The target is a LuxR C-terminal-related transcriptional regulator from Oceanobacillus.

Target sequence: MVKLLIIGPPSISTHKLYSRVSREADINLIGIVDNESEIKDIISDDQPDLILVHYAEERLYLAETIKNSFPEMKLMFVLSSSRKDAIFYGLKIGVVSFILNNVTPHCLVRSISNVCEDQHVVSGELVRTLLVNIRTEDFFEKQLFNHKLGKHFSLSRRDNEIAFLVYKNKKNIEIAEYLKLKEKTVRDYVSKIYRKFGVRKRTELIQILTEIMQIEEKMLEK

Starting nanobody, numbered sequentially along the chain: DVQLVESGGGLVQPGGSLRLSCAASGFTDDIDAMGWFRQAPGKEREFIGAIRWFKDPIFYAVSVKGRFTISRDNSKNTLYLQMNSLRPEDTAVYYCAAGHVLYRSSKYWPYWGQGTLVTVSS

Here is the predicted structure of the unmutated complex.
Amino acid sequence: MVKLLIIGPPSISTHKLYSRVSREADINLIGIVDNESEIKDIISDDQPDLILVHYAEERLYLAETIKNSFPEMKLMFVLSSSRKDAIFYGLKIGVVSFILNNVTPHCLVRSISNVCEDQHVVSGELVRTLLVNIRTEDFFEKQLFNHKLGKHFSLSRRDNEIAFLVYKNKKNIEIAEYLKLKEKTVRDYVSKIYRKFGVRKRTELIQILTEIMQIEEKMLEK
Amino acid sequence: DVQLVESGGGLVQPGGSLRLSCAASGFTDDIDAMGWFRQAPGKEREFIGAIRWFKDPIFYAVSVKGRFTISRDNSKNTLYLQMNSLRPEDTAVYYCAAGHVLYRSSKYWPYWGQGTLVTVSS
């Protein structure tokens, strides 16, 4: 029997899902909690086998707080849509199971059982999102770029994004479309980046970024 | 439909004990949880503890653990709250609730009793 804790505010669809799941003989739902301040006490006292976290932007750090305090705790994200930001955030902090909130109660019960047997569960729609983002060469190259560039310069997240796209030889208008900014705004960022690197031309910036990528050691494991 | 009637509230001195009862009727097969909440003046309803209708574990708020005991008499369809070592801060209206799933927040419980007042004072 799996001791299950659920975290996050219910919606109509998730309320029906969790009500049905709680009646399963193999699941002992120890509660649904929407108050972050109580969660650590509940985990310490009741010792759940699995925690379902209903992902929401306003609770961005909740799963990380749990993993920091309870590193061995198994977490599963429940998502309202196929969102790469939620999936990659979860992966960064050690969450390895992701399911959409529209799955059937039967499917969720099977997923819970599988995760408790050390399997990782990802809804098929989410797998496609992962595969598209991982299969592009840019995913791994971008991670290495951010690591190597961070050793030499203190850049904001936005500056790093624009610098990478310049390194990939994207024009300002392409960068603007990709990041949903005005072209003028991209020009202003690019000019600021030129100053930080001490260059005057785009080709000079690209050359410096290319040299950084070629000379630096690869990103370390862990 | 689902009806919950609390009883047993009253005035008690600090250190005393009190037993609340909640008579339930009209339950459907999809009721999975019953619990106790309390509301002190000017405060939100606070979770006290709950029982799963078909499963063994009883869950308590940290603030009442070791002092309060929840039990059920299936033959009478009644939920009990035994309160021991009462303190003035336990003064509140105590509510019985029933629902389709165990929430630790009062917000999503569909069925409530009228409440019974417990006053702890010298």

Every structure and outcome here reflects a prediction model's view of the interface rather than a laboratory measurement.

## Variant 1: S105H

S105H replaces a serine in the binder's CDR3 loop that grazes target Ile32 and Asp34. Should the binder carry this change, its predicted affinity falls. The model cannot place the variant reliably, perhaps because a ring crowds the site. The starting design remains the parent sequence, the best so far and the basis for comparison.

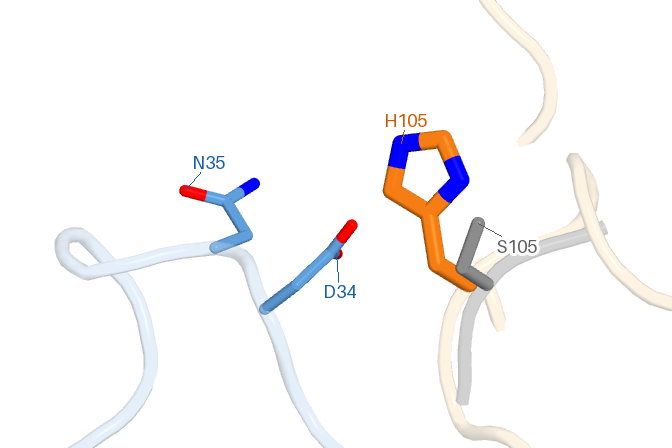
S105H near target Asp34 and Asn35, with the old side chain gray, the new one orange and target residues blue. Throughout, dashed lines are the polar contacts of just the one model drawn; the discussion ignores those that don't recur across predictions.

## Variant 2: D30V and R104I

Binder Asp30 makes a backbone hydrogen bond to target Arg23. Binder Arg104 hydrogen-bonds to the target backbone at Ile30 and Ile32, lies against Val33 and Ile42, and forms a salt bridge with Asp46. Modelled with the target, the variant is seemingly a far weaker binder. Its placement is uncertain, and neither change can be blamed alone.

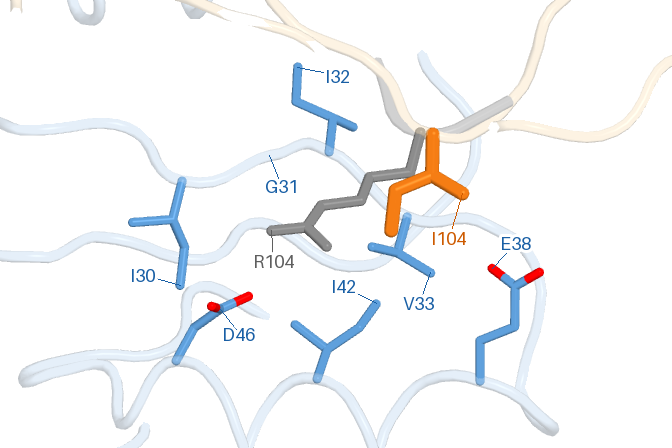
R104I overlaid on the parent pose, near target Ile30, Val33, Ile42 and Asp46.

## Variant 3: D32E and R104K

Both changes preserve charge, at binder Asp32, which hydrogen-bonds to target Ser22, and binder Arg104, which pairs with target Asp46. Given both, the model expects greatly diminished binding. No dependable complex emerges, suggesting that charge alone is insufficient at one or both positions.

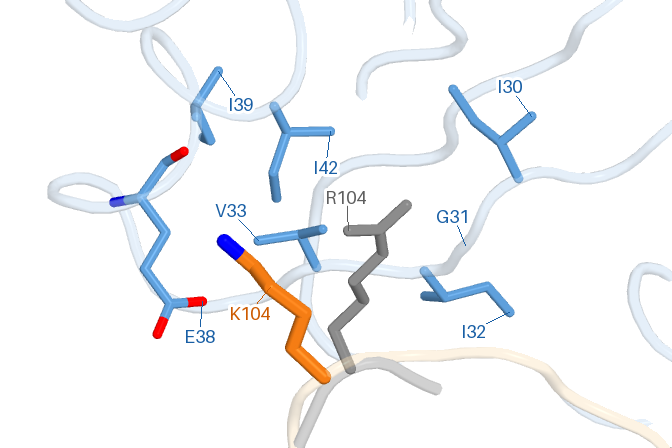
R104K overlaid on the parent pose, near target Val33, Glu38 and Ile42.

## Variant 4: F59Y and Y103I

Binder Phe59, in CDR2, rests on target Ile30. Binder Tyr103 touches target Pro10, His15 and Ile32 and hydrogen-bonds to the histidine. Should the binder carry both changes, its predicted affinity falls sharply. The model settles on no clear arrangement. Losing the tyrosine ring is a plausible cause, though not an isolated one.

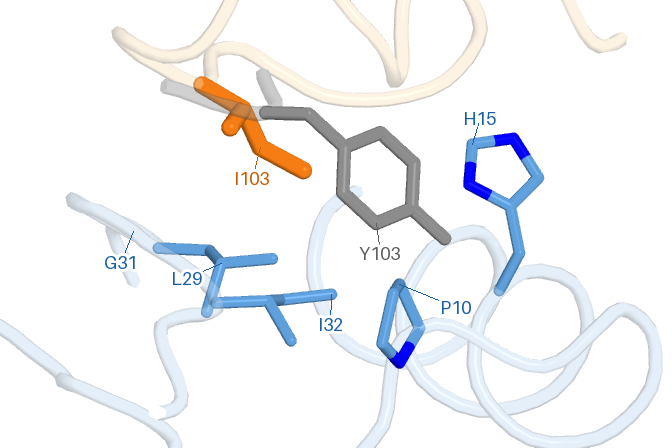
Y103I beside target Pro10, His15 and Ile32.

## Variant 5: H100E and R104W

Binder His100 only brushes target Ser19 and Arg23, while binder Arg104 reaches across target Val33 and Ile42 to Asp46. In the modelled complex, the variant appears a far stronger binder, and it becomes the parent sequence.

The new Glu100 hydrogen-bonds to target His15. Binder Trp104 gives up the salt bridge, keeps the bonds to the target backbone at Ile30 and Ile32, and covers Val33, Glu38 and Ile42. A broad indole ring probably suits this largely nonpolar patch, although either change may contribute.

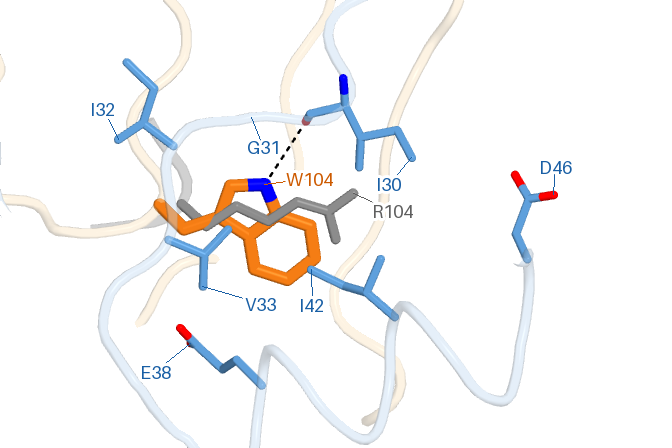
R104W among target Ile30, Val33, Glu38, Ile42 and Asp46.

## Variant 6: D30Q and Y108F

Binder Asp30 has its backbone hydrogen bond to target Arg23, and binder Tyr108 leans on target Pro10. Given these changes, the model expects diminished binding. The new Phe108 spreads over target Pro10, Ser11 and Ile12, but binder Gln30 scarcely reaches target Arg23. The added packing may not repay the lost bond.

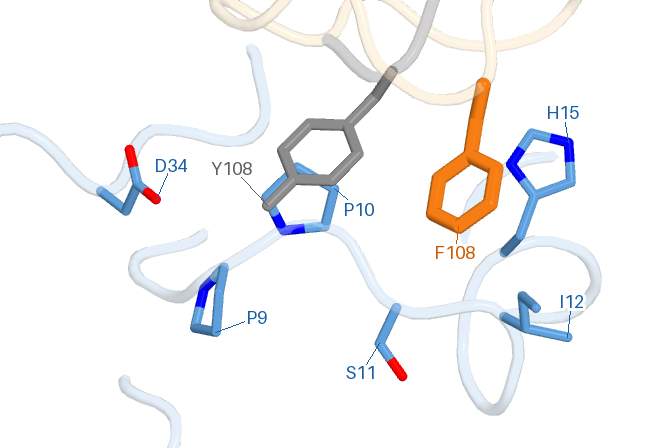
Y108F beside target Pro10, Ser11 and Ile12.

## Variant 7: D32Q

In the current parent sequence, Asp32 of CDR1 lies against target Arg23. With D32Q, predicted affinity drops. Glutamine keeps that contact, but binder Asp29 and Asp30 lose their backbone hydrogen bonds to the same arginine. The negative charge may help hold the loop there.

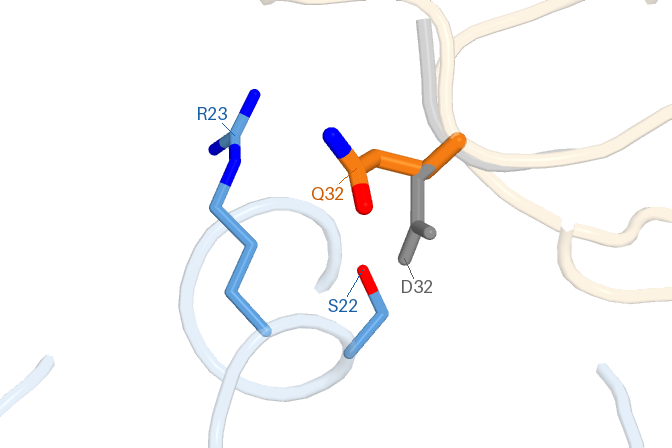
D32Q beside target Ser22 and Arg23.

## Variant 8: D29Q and L102V

Binder Asp29 makes a backbone hydrogen bond to target Arg23. Binder Leu102 touches target Gly31 and pairs backbone to backbone with target Ile32. As modelled, the variant seems a stronger binder, and it becomes the parent sequence.

Both new residues keep these contacts, and binder Trp104 now also presses against target Ile30. The shorter valine may let the loop settle more closely.

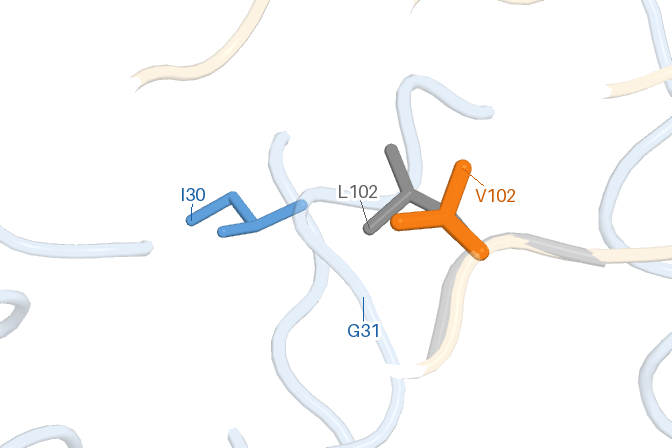
L102V beside target Ile30 and Gly31.

## Variant 9: Q29D and W104R

These reversions replace binder Gln29, with its backbone bond to target Arg23, and binder Trp104, which covers target Ile30, Val33, Glu38 and Ile42. Given both, the model expects weaker binding. The bond at position 29 survives. Arginine regains the salt bridge to target Asp46 but covers only Val33, suggesting that charge pairing cannot replace the ring's packing.

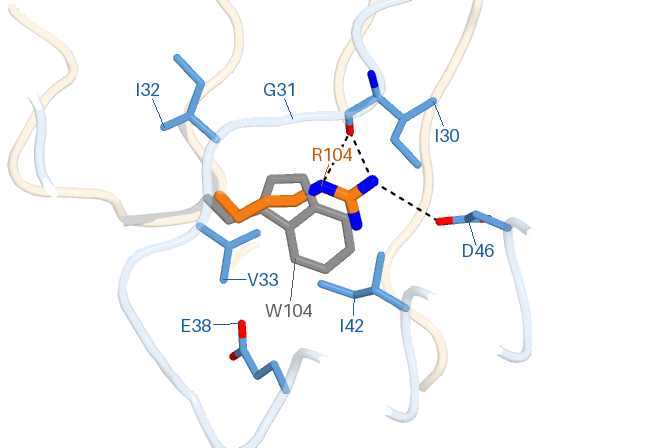
W104R among target Ile30, Val33, Ile42 and Asp46.

## Variant 10: V102F and W104R

Binder Val102 sits against target Gly31, and binder Trp104 spans the neighbouring nonpolar patch. Should the binder carry both changes, its computed affinity falls steeply. Phenylalanine adds contact with target Ile30, while arginine reaches target Asp46 but no longer covers Ile30 or Glu38. Binder Lys65 also loses its salt bridge to target Asp45. Extra bulk at 102 may compound the loss of the indole.

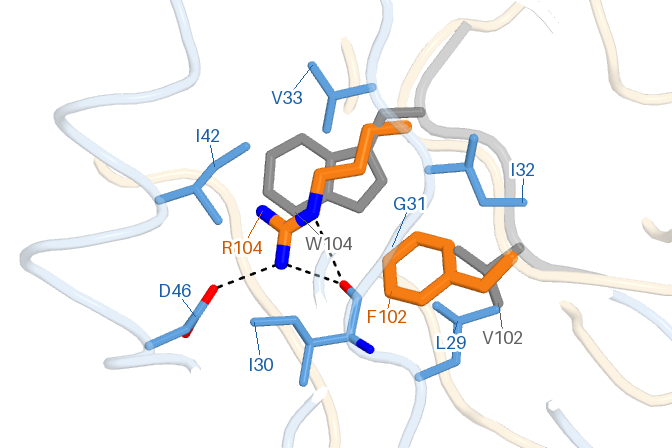
W104R and V102F near target Ile30, Gly31, Val33 and Asp46.

## Variant 11: K55R and F59Y

Binder Lys55 hydrogen-bonds to the target backbone at Ser22, Glu24 and Ile27, and binder Phe59 lies over target Asn28, Leu29 and Ile30. The modelled variant seems about equal as a binder, so the parent sequence stays. Arginine adds a bond to the backbone of target Arg23, while tyrosine trades contact with target Leu29 for a hydrogen bond to Asn28. Both probably preserve the old roles, though opposing effects could cancel.

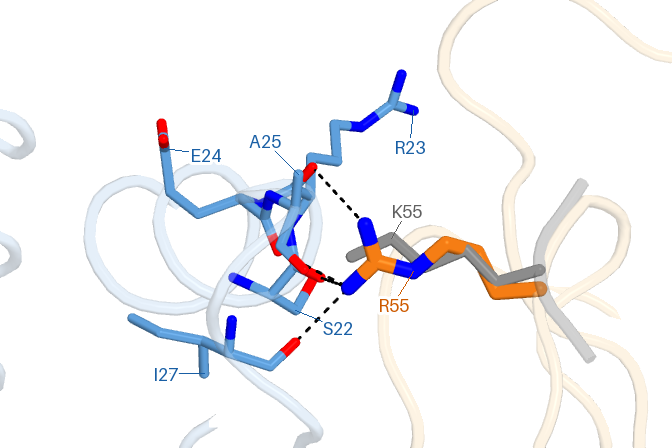
K55R near target Ser22, Arg23, Glu24 and Ile27.

## Variant 12: V102L

This change restores leucine where binder Val102 meets target Gly31 and Ile32. Given V102L, the model expects diminished binding. Leucine keeps both contacts, but binder Trp104 no longer presses against target Ile30. This isolates a benefit of valine, which apparently acts through the nearby tryptophan.

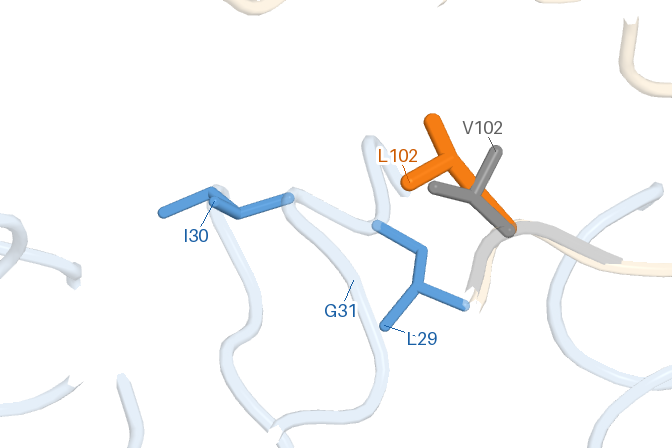
V102L beside target Leu29, Ile30 and Gly31.

## Variant 13: S105K

Binder Ser105 makes only glancing contact with target Asp34. Should the binder carry lysine here, its predicted affinity falls sharply. A salt bridge to that aspartate forms, yet binder Val101 loses its packing against target Ser19, as does binder Trp104 against target Ile30. Like histidine, lysine may be too large for the loop to seat well.

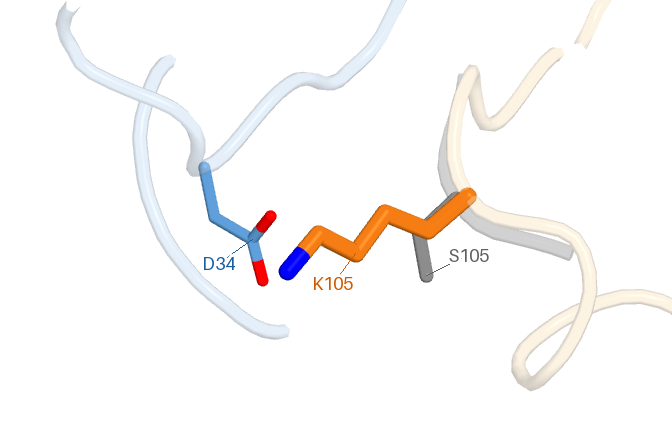
S105K beside target Asp34.

## Variant 14: P57S

Binder Pro57, in CDR2, rests against target Asn28. Modelled in the complex, P57S is seemingly little different as a binder, and it is not kept. Serine hydrogen-bonds to the same asparagine, perhaps an even exchange for the packing.

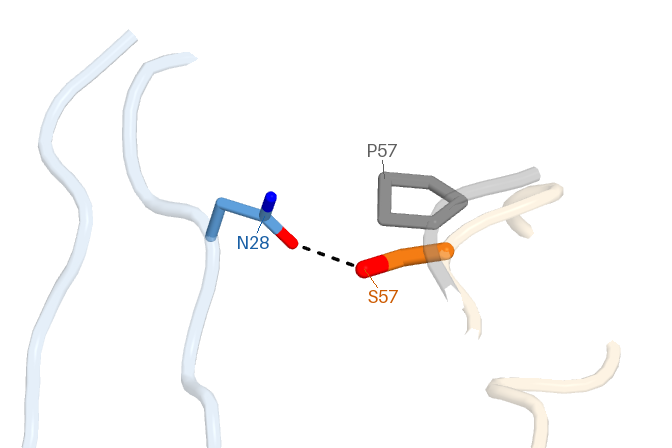
P57S beside target Asn28.

## Variant 15: R52N

Binder Arg52, also in CDR2, hydrogen-bonds to the backbone of target Ser22. Given R52N, the model expects improved binding, and the variant becomes the parent sequence.

Asparagine keeps the bond. Binder Phe59 gains contact with target Lys3, and the binder's framework Lys65 gains a salt bridge to target Asp46, although binder Asp30 loses its bond to target Arg23. A compact, neutral side chain may do the same job while letting its neighbours fit better.

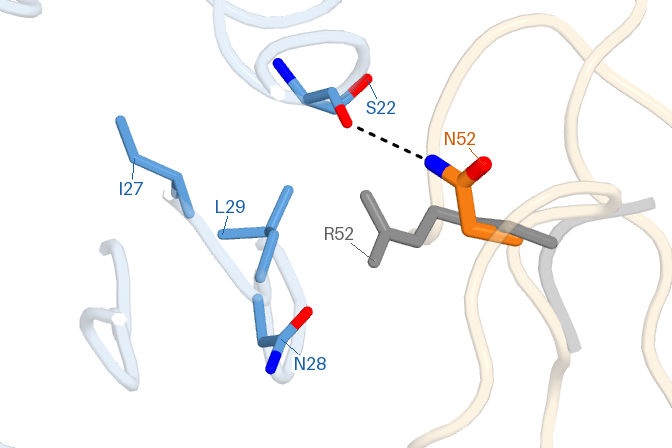
R52N near target Ser22, Ile27, Asn28 and Leu29.

## Variant 16: W104R

Here only binder Trp104 changes, over target Ile30, Val33, Glu38 and Ile42. Should the binder carry arginine instead, its predicted affinity drops greatly. Arginine retains the backbone pairing with target Ile32 and covers Val33 and Ile42, but loses Ile30 and Glu38. New polar contacts from binder Lys107 and Tyr108 to target Asp34 apparently cannot compensate, which points to the indole as a major contributor.

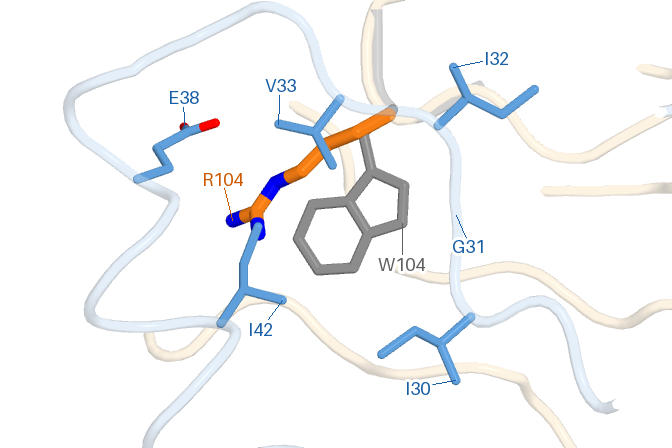
W104R among target Ile30, Val33, Glu38 and Ile42.

## Variant 17: E100H and Y103L

Binder Glu100 and Tyr103 both hydrogen-bond to target His15, and the tyrosine also touches target Pro10 and Ile32. In the modelled complex, the variant looks a far weaker binder. Histidine makes a backbone hydrogen bond to target Ser19, while leucine still touches target His15 and Ile32 but misses Pro10. Losing both bonds to the target histidine is a likely cause, though each change's share is unknown.

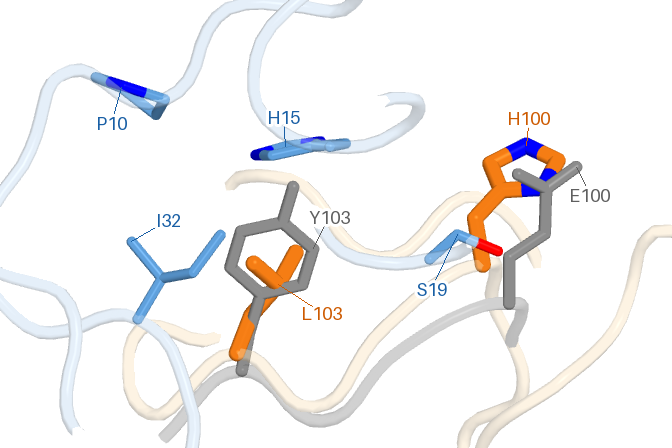
Y103L and E100H near target Pro10, His15, Ser19 and Ile32.

## What the target wants from a binder

The best design carries D29Q, R52N, H100E, L102V and R104W. Its interface is modelled with confidence, and its predicted binding is far better than the starting design's.

Final sequence: DVQLVESGGGLVQPGGSLRLSCAASGFTQDIDAMGWFRQAPGKEREFIGAINWFKDPIFYAVSVKGRFTISRDNSKNTLYLQMNSLRPEDTAVYYCAAGEVVYWSSKYWPYWGQGTLVTVSS

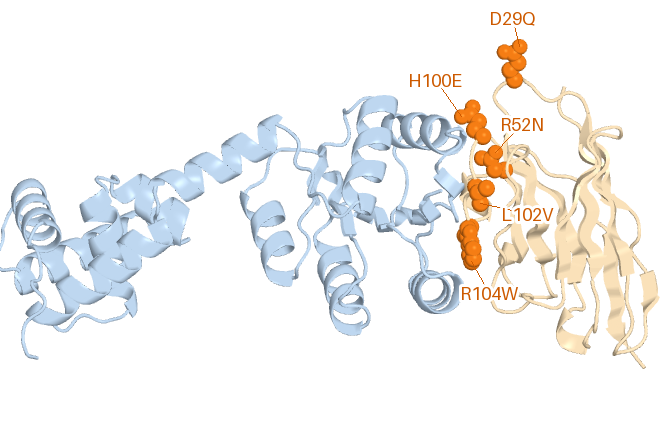
The final complex, with the target pale blue, the binder pale orange and side chains that differ from the start as orange spheres.

The predictions favor a CDR3 that pairs its backbone with target Ile32 and lays tryptophan at 104 across target Ile30, Val33, Glu38 and Ile42, supported by compact valine at 102 and small serine at 105. Binder Glu100 and Tyr103 are favored as partners for target His15, though neither is tested alone.

Elsewhere on the binder, the predictions favor aspartate at 32 beside target Arg23 and asparagine at 52 against the target backbone. A basic hydrogen-bond donor at 55, an aromatic ring at 59 and Lys65 facing target Asp45 and Asp46 round out the interface, while 57 accepts proline or serine. They disfavor bulk at 102 or 105, and salt bridges gained at the expense of CDR3 packing.